# Mutations in an antibody Fv modelled against nitroreductase

Target, nitroreductase: MALQGEYAPSTSDWARKQAETIEESGGTTGTSLNGMAVIVLTTVGAKSGKLRKSPLMRVEHDGEYLAVASLGGAPKNPQWYHNVVAHPEVDVRDGEQVGSYTAREISGAERDIWWERAVAAFPNYADYATKTSRVIPLFVLTPNN

Starting Fv, with each chain numbered sequentially: VH: QVQLVQSGAEVKKPGSSVKVSCKASGGSISDFFISWVRQAPGQGLEWMGWIRPGYGQINYAQKFQGRVIITADESSNTAYMELNSLKSEDTAVYYCAKTDVLIKVRGKLSYSGALDIWGQGTMVTVSS VL: DIVLTQTPLSLPVSLGDQASISCRSSQSFYEEFGIDYLHWYLQKPGQSPKLLIYKVSNRASGVPDRFSGSGSGTDFTLKISRVEAEDLGVYFCSQLSLFGNYTFGAGTKLELK

Folding the sequences together gives this model.
Amino acid sequence: MALQGEYAPSTSDWARKQAETIEESGGTTGTSLNGMAVIVLTTVGAKSGKLRKSPLMRVEHDGEYLAVASLGGAPKNPQWYHNVVAHPEVDVRDGEQVGSYTAREISGAERDIWWERAVAAFPNYADYATKTSRVIPLFVLTPNN
Amino acid sequence: QVQLVQSGAEVKKPGSSVKVSCKASGGSISDFFISWVRQAPGQGLEWMGWIRPGYGQINYAQKFQGRVIITADESSNTAYMELNSLKSEDTAVYYCAKTDVLIKVRGKLSYSGALDIWGQGTMVTVSS
Amino acid sequence: DIVLTQTPLSLPVSLGDQASISCRSSQSFYEEFGIDYLHWYLQKPGQSPKLLIYKVSNRASGVPDRFSGSGSGTDFTLKISRVEAEDLGVYFCSQLSLFGNYTFGAGTKLELK
């Protein structure tokens, strides 16, 4: 069951525009960023309780998705990280398909496997990890169905 | 070492199309982004687009959107660039060039984002 | 869209001189990437461009240490400590955008006085 609630737009102009384009088209347009596949993560605001939508690079394996809490290699986690920690029930839009997922932060060997998949999908992640002393959090999103 | 070898020079009439090939050896195109860059006589470099064959990703420069088709055939290890509706201003040398999807620097994976190996270039002349 | 402005467009030198080439970008992606994907290429007459420097300051394989790159954000510099005859040609800077597009500067011709 898709999350319900009041939408609160992202403060990043390009992120807001990308997420809104994807959502308003029903997942038929805006689903790539110059050739790279993009999904929309919907989270519940940790404080506000409002729905937040974030475009993420598509990292998928066997029906599960990865949410990479990278802010371009910045030393801080993106705001949606706190939302997922507080409210692990999320929605994922992949093209026209929207599903309900439960987020689980991963570590150890499982993290290493998913990180390789992330870097394969978006090679810039290899450099982002070298730019910050923080360990970039990874969440596996498992379908609720 | 990786080499990129392009098809030979072409002379075309306005309104026609050209398809230039770029064959890789010493490495698999599935491990690369392949860009196409052109250079008109006496002019600078103009990026046209890239393809990432291993992930099926393609990106075109806005100027060429709708006129350029970039493809790859992994079985022949060859990328292609087709430019349609040719005009005299399309007279140029057309280069393919690669970016490694990942490189290793001091044992760690990295992304250069640079065009490190270039083909020899293909002269395309458009004249009536 | 990025515009890269190279200065000077022509740089006459004597062999053994130090040379410096500037590249200014109309837009920085450092805040988003945390890295500047700014590269330098040399094109000798009749040849394909060759990569010299990637990501601002990293020398490509086989590039002599007399070549160095520096800068950040929107202002970048390529320096040659002692120009040799093999260094003559046209130097291009290039930037990869957040959206996967490449832009090239107009080029700087390094030539003998």

All structures and binding effects described here were computed, and none was measured.

## Round 1: heavy-chain Leu109 to Phe

Leu109, in CDR-H3, only grazed the target's Ala126. Replacing it with Phe was predicted to be harmful, and the starting design remained the running best. The larger ring brushed target Ala126 and Thr130 without packing firmly, but these faint contacts did not explain the loss.

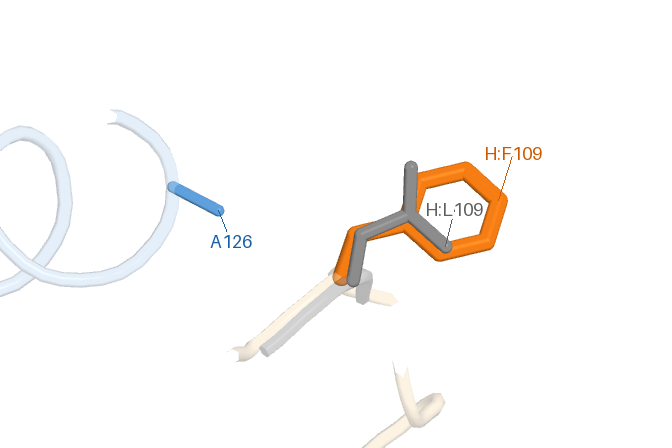
Heavy-chain Leu109 to Phe beside target Ala126, with the old side chain gray, the new one orange and target residues blue. Dashes in these pictures mark polar contacts in a single prediction; the text follows the consensus of the predictions, so the two can differ.

## Round 2: heavy-chain Gln57 to Thr and Ile58 to Gln, light-chain Phe99 to Thr

In CDR-H2, Gln57 packed against target Met36 and Ile58 skimmed Gly35, while Phe99 of CDR-L3 rested on target Leu33. The variant came out behind in the prediction and was dropped. Both threonines made only glancing contacts, and Gln58 made no steady one. Shorter side chains probably covered this target loop less well, although no single mutation could be blamed.

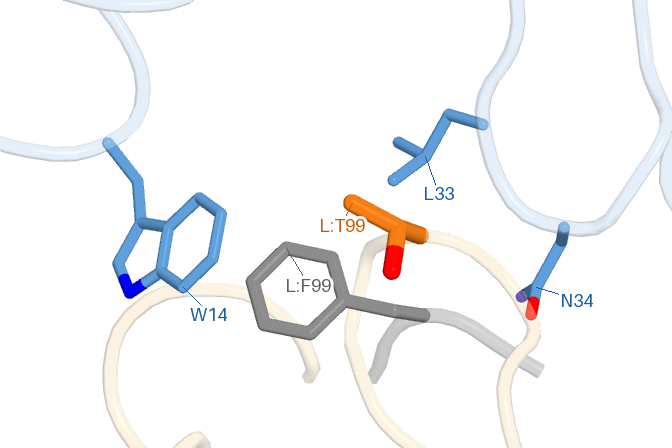
Light-chain Phe99 to Thr with target Trp14, Leu33 and Asn34.

## Round 3: heavy-chain Arg52 to Trp and Leu102 to Met, light-chain Tyr30 to Gln

Arg52 of CDR-H2 hydrogen-bonded to the backbone of target Ala120 and Ala121. Leu102 of CDR-H3 packed against target Val119 and Pro123, and Tyr30 of CDR-L1 hydrogen-bonded to target Lys131. Together the mutations were predicted to be very harmful and were discarded. The Fv could not be placed reliably. Trp lacks arginine's array of hydrogen-bond donors, which may have contributed.

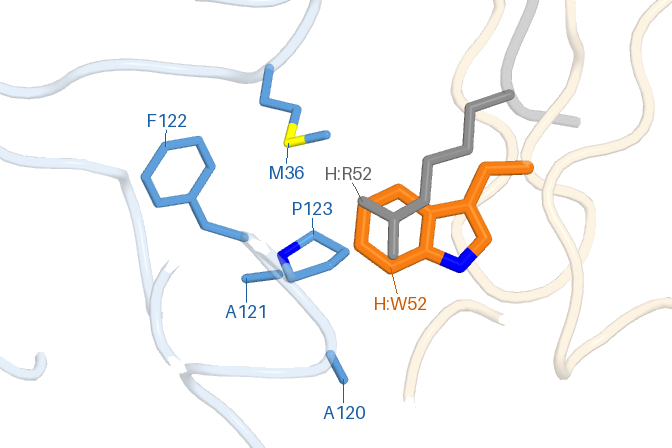
Heavy-chain Arg52 to Trp near target Ala120, Ala121 and Pro123.

## Round 4: heavy-chain Ser110 to Arg

Ser110, in CDR-H3, formed a hydrogen bond with target Asp127. Arg was predicted to be harmless but no better, so Ser stayed. The long side chain lay against target Thr130 instead of pairing with Asp127, and this packing may have offset the lost bond.

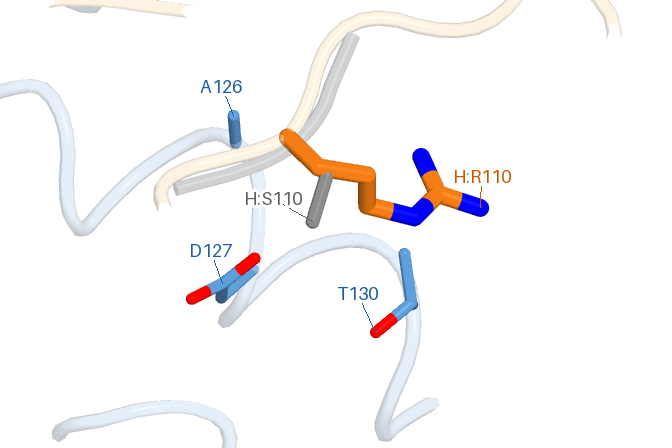
Heavy-chain Ser110 to Arg with target Ala126, Asp127 and Thr130.

## Round 5: heavy-chain Arg52 to Lys, Val101 to Ala and Tyr111 to Phe

Arg52 bonded to the target backbone at Ala120 and Ala121. In CDR-H3, Val101 and Tyr111 both contacted target Pro123, and Tyr111 also packed against Asn124 and bonded through its backbone to Asp127. Although chemically conservative, the set fell far behind in the prediction and was not kept. No dependable binding position emerged. Losing a guanidinium group, two methyls and a hydroxyl may have loosened the fit around Pro123, but their effects could not be separated.

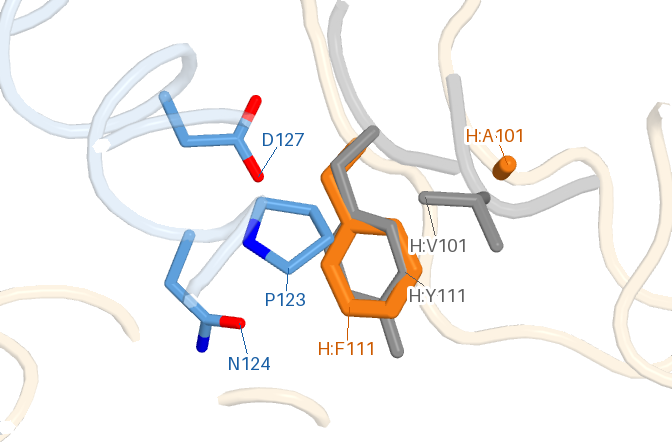
Heavy-chain Tyr111 to Phe and Val101 to Ala with target Pro123, Asn124 and Asp127.

## Round 6: heavy-chain Tyr55 to Asp

Tyr55, in CDR-H2, lay against target Ala120 and Ala121 and hydrogen-bonded to the latter's backbone. The prediction marked Asp as harmful, leaving the running best unchanged. The variant's placement was uncertain. A negative charge was plausibly a poor neighbour for alanine methyls and backbone carbonyls.

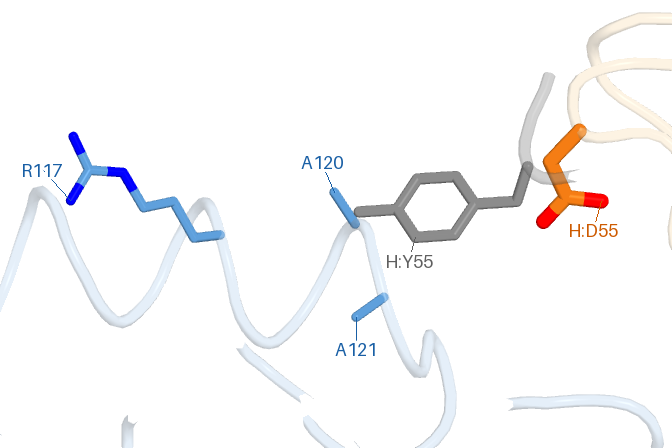
Heavy-chain Tyr55 to Asp near target Arg117, Ala120 and Ala121.

## Round 7: heavy-chain Asn59 to Phe

Asn59, in CDR-H2, had no consistent contact with the target. Phe came out about level in the prediction and was not adopted. Its ring settled against target Gly35, and heavy-chain Arg52 gained packing with Pro123. The site apparently had room for bulk, though the added contacts brought no predicted benefit.

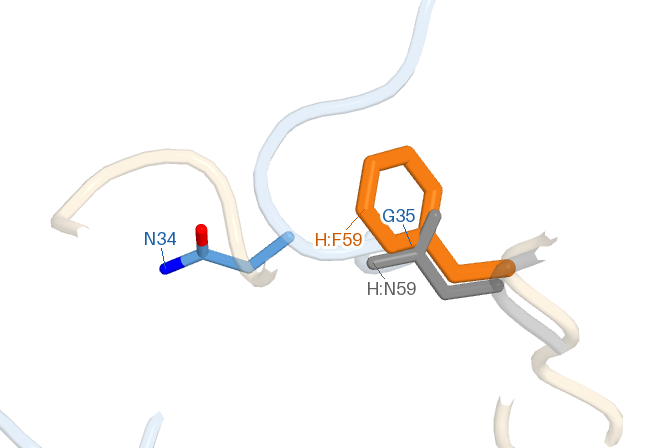
Heavy-chain Asn59 to Phe beside target Asn34 and Gly35.

## Round 8: light-chain Tyr37 to Asp

Tyr37, in CDR-L1, hydrogen-bonded to target Asn124 and Asp127. With Asp in its place, the design came out far behind in the prediction, and Tyr was retained. No credible complex was obtained. Asp was probably too short to make the same bonds, and it would have brought a like charge toward Asp127.

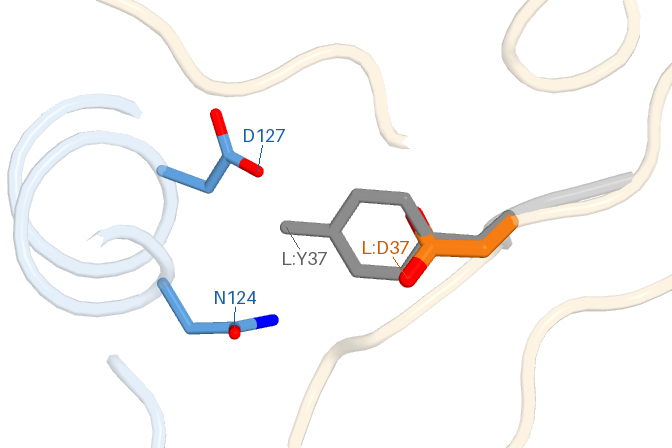
Light-chain Tyr37 to Asp with target Asn124 and Asp127.

## Round 9: heavy-chain Arg52 to Ser

This round changed only Arg52, which bonded to the backbone of target Ala120 and Ala121. Ser was predicted to be very harmful and was rejected. The binding position again became uncertain, as it had in the combinations containing Trp or Lys here. The site likely needed both arginine's reach and its ability to donate hydrogen bonds to neighbouring carbonyls.

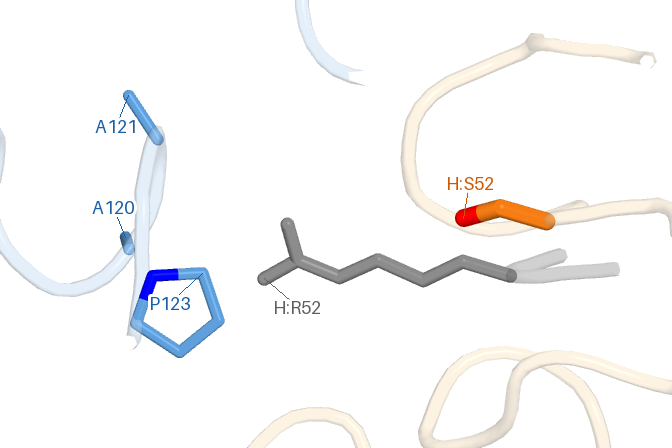
Heavy-chain Arg52 to Ser with target Ala120, Ala121 and Pro123.

## Round 10: heavy-chain Asp31 to Lys and Trp50 to Tyr, light-chain Leu98 to Gln

Asp31 of CDR-H1 made no steady target contact, Trp50 of CDR-H2 grazed target Asn34, and Leu98 of CDR-L3 packed against target Trp14. The combination came out ahead in the prediction and became the running best.

Tyr50 hydrogen-bonded to the backbone of Asn34, Gln98 lightly touched that residue, and Lys31 had no regular partner. Light-chain Phe33 also gained packing against target Ala74 and Pro75. Polar groups may have suited the Asn34 loop better, but none of the three mutations was tested alone.

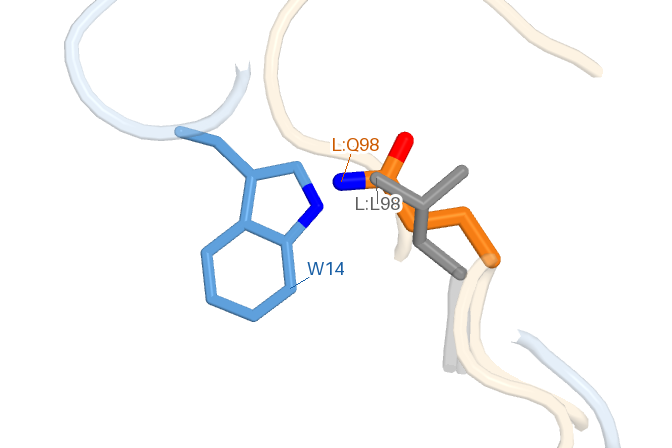
Light-chain Leu98 to Gln beside target Trp14.

## Round 11: heavy-chain Tyr55 to Lys, light-chain Gly34 to Leu and Lys55 to Asn

Heavy-chain Tyr55 covered target Ala120 and Ala121, now bonding to the backbone of Ala120. In the light chain, the backbone of Gly34 (CDR-L1) bonded to target Lys131, and Lys55 (CDR-L2) formed a salt bridge with target Asp127. The prediction put this variant far behind, so the round 10 design stood. Its position on the target was unresolved. The lost salt bridge, crowding by Leu or a charge beside the alanines could each have contributed.

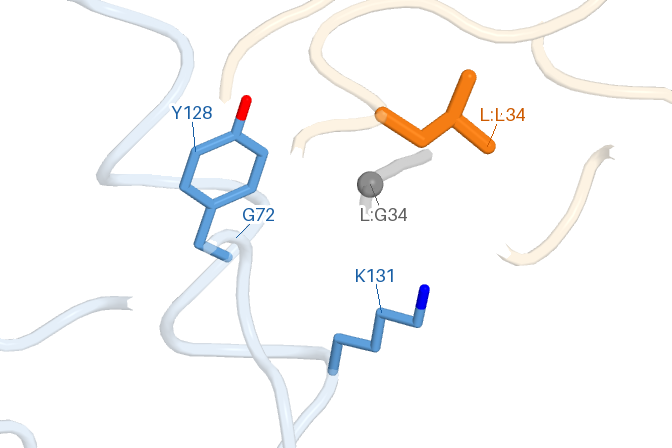
Light-chain Gly34 to Leu, laid onto the earlier design's pose, with target Gly72, Tyr128 and Lys131.

## Round 12: heavy-chain Ile58 to Thr and Tyr111 to His, light-chain Glu31 to Asn

Ile58 skimmed target Gly35, while Tyr111 packed against target Pro123 and Asn124 and made a backbone bond to Asp127. Glu31, in CDR-L1, lay against target Trp14 and bonded to its backbone. These mutations were predicted to be very harmful and were not carried forward. No reliable arrangement was found. The smaller His and shorter Asn may have weakened two separate contact patches, though neither effect was isolated.

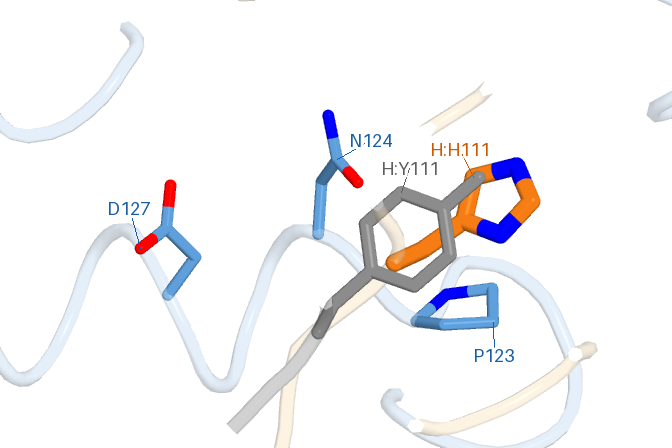
Heavy-chain Tyr111 to His with target Pro123, Asn124 and Asp127.

## Round 13: heavy-chain Tyr55 to Thr

Tyr55 still packed against target Ala120 and Ala121 and bonded to the Ala120 backbone. Thr was predicted to be helpful and joined the round 10 mutations in the running best.

Thr55 made no steady target contact, but nearby heavy-chain Gln57 gained a hydrogen bond to the backbone of target Asn34. The aromatic ring was therefore dispensable in this background. A small, neutral residue may have let CDR-H2 settle toward Asn34 without introducing the charge that Asp and Lys had carried.

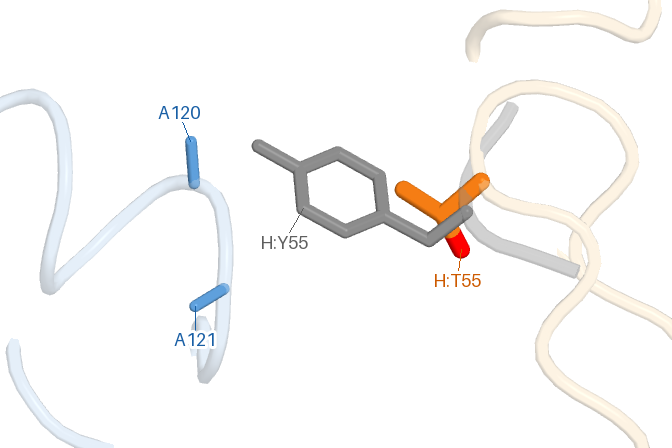
Heavy-chain Tyr55 to Thr near target Ala120 and Ala121.

## Round 14: heavy-chain Phe33 to Ile

Phe33, in CDR-H1, packed against target Pro123. Ile came out far behind in the prediction, and Phe was kept. The Fv adopted a different pose, with Ile33 against target Asn34. A flat aromatic face suits a proline ring, and a branched aliphatic side chain probably could not preserve that register.

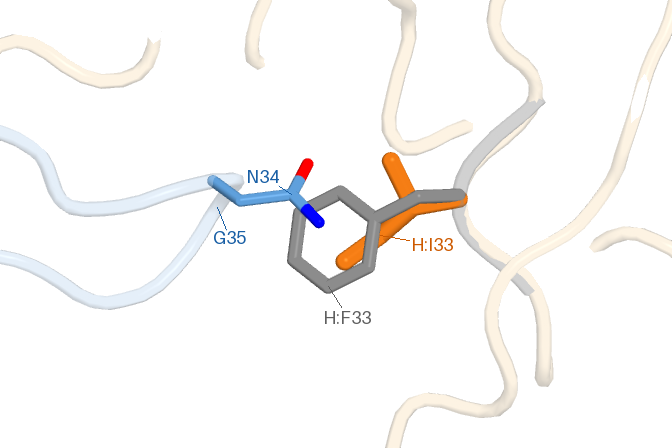
Heavy-chain Phe33 to Ile, with the old binder laid onto the new pose, near target Asn34 and Gly35.

## Round 15: heavy-chain Tyr50 to Lys, light-chain Glu31 to Pro and Ile35 to Phe

Tyr50 bonded to the backbone of target Asn34. Glu31 packed against target Trp14 and bonded to Ser12 and the backbone of Asp13 and Trp14, despite Asp13's like charge. Ile35, also in CDR-L1, packed against target Asp127, Tyr128 and Lys131. The set was predicted to be very harmful and was discarded.

None of the new residues held a steady contact. Heavy-chain Gln57 and light-chain Gln98 and Gly100 lost their bonds to Asn34, although light-chain Phe99 gained one through its backbone. The losses suggested a broad disruption, with no single cause identifiable.

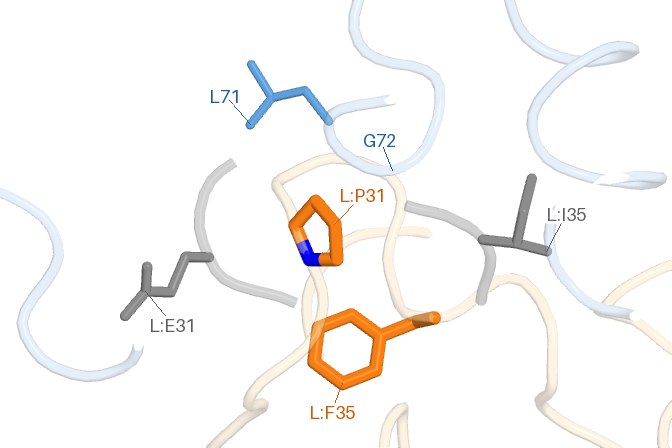
Light-chain Glu31 to Pro and Ile35 to Phe, with the old binder laid onto the new pose, near target Leu71 and Gly72.

## The resulting design

The round 13 design was the overall best, carrying heavy-chain Asp31 to Lys, Trp50 to Tyr and Tyr55 to Thr, and light-chain Leu98 to Gln. It came out far ahead of the start in the prediction, with moderate confidence in its modelled interface.

Its sequence was: VH: QVQLVQSGAEVKKPGSSVKVSCKASGGSISKFFISWVRQAPGQGLEWMGYIRPGTGQINYAQKFQGRVIITADESSNTAYMELNSLKSEDTAVYYCAKTDVLIKVRGKLSYSGALDIWGQGTMVTVSS VL: DIVLTQTPLSLPVSLGDQASISCRSSQSFYEEFGIDYLHWYLQKPGQSPKLLIYKVSNRASGVPDRFSGSGSGTDFTLKISRVEAEDLGVYFCSQLSQFGNYTFGAGTKLELK

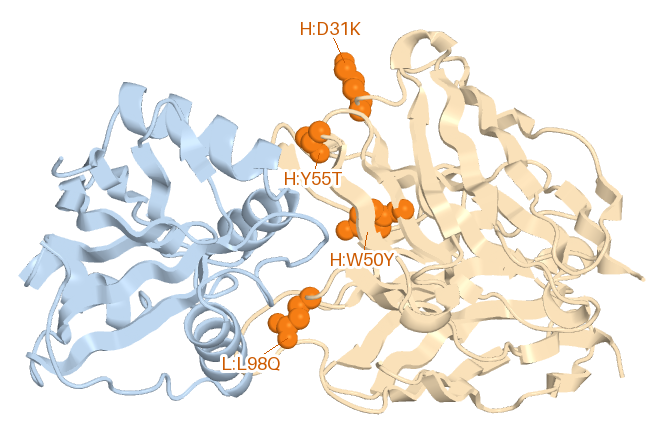
The whole final complex, with the target pale blue, the binder pale orange and side chains differing from the start as orange spheres.

## What the predictions favored

On the target's helical stretch from Val119 to Lys131, the predictions favored heavy-chain Arg52 to bond the backbone, aromatic heavy-chain Phe33 against Pro123, and light-chain Tyr37 to reach Asn124 and Asp127. Single mutations supported all three. Heavy-chain Leu102 and Tyr111 and light-chain Ile35 added hydrophobic packing, and light-chain Lys55 a salt bridge, but these were changed only in combinations.

The target's Asn34 loop appeared to suit hydrogen-bond partners, supplied by heavy-chain Tyr50 and Gln57 and the backbone of light-chain Gln98 and Gly100. In the light chain, Glu31 bonded to target Ser12 through Trp14, Phe99 covered Trp14 and Leu33, and Phe33 covered Gly72, Ala74 and Pro75.

At heavy-chain position 55, the predictions favored small, neutral Thr. They argued against Asp there or at light-chain position 37, and against replacing heavy-chain Arg52 or Phe33. Extra bulk at heavy-chain positions 59 and 110 brought no predicted gain, and at 109 it was predicted to be harmful.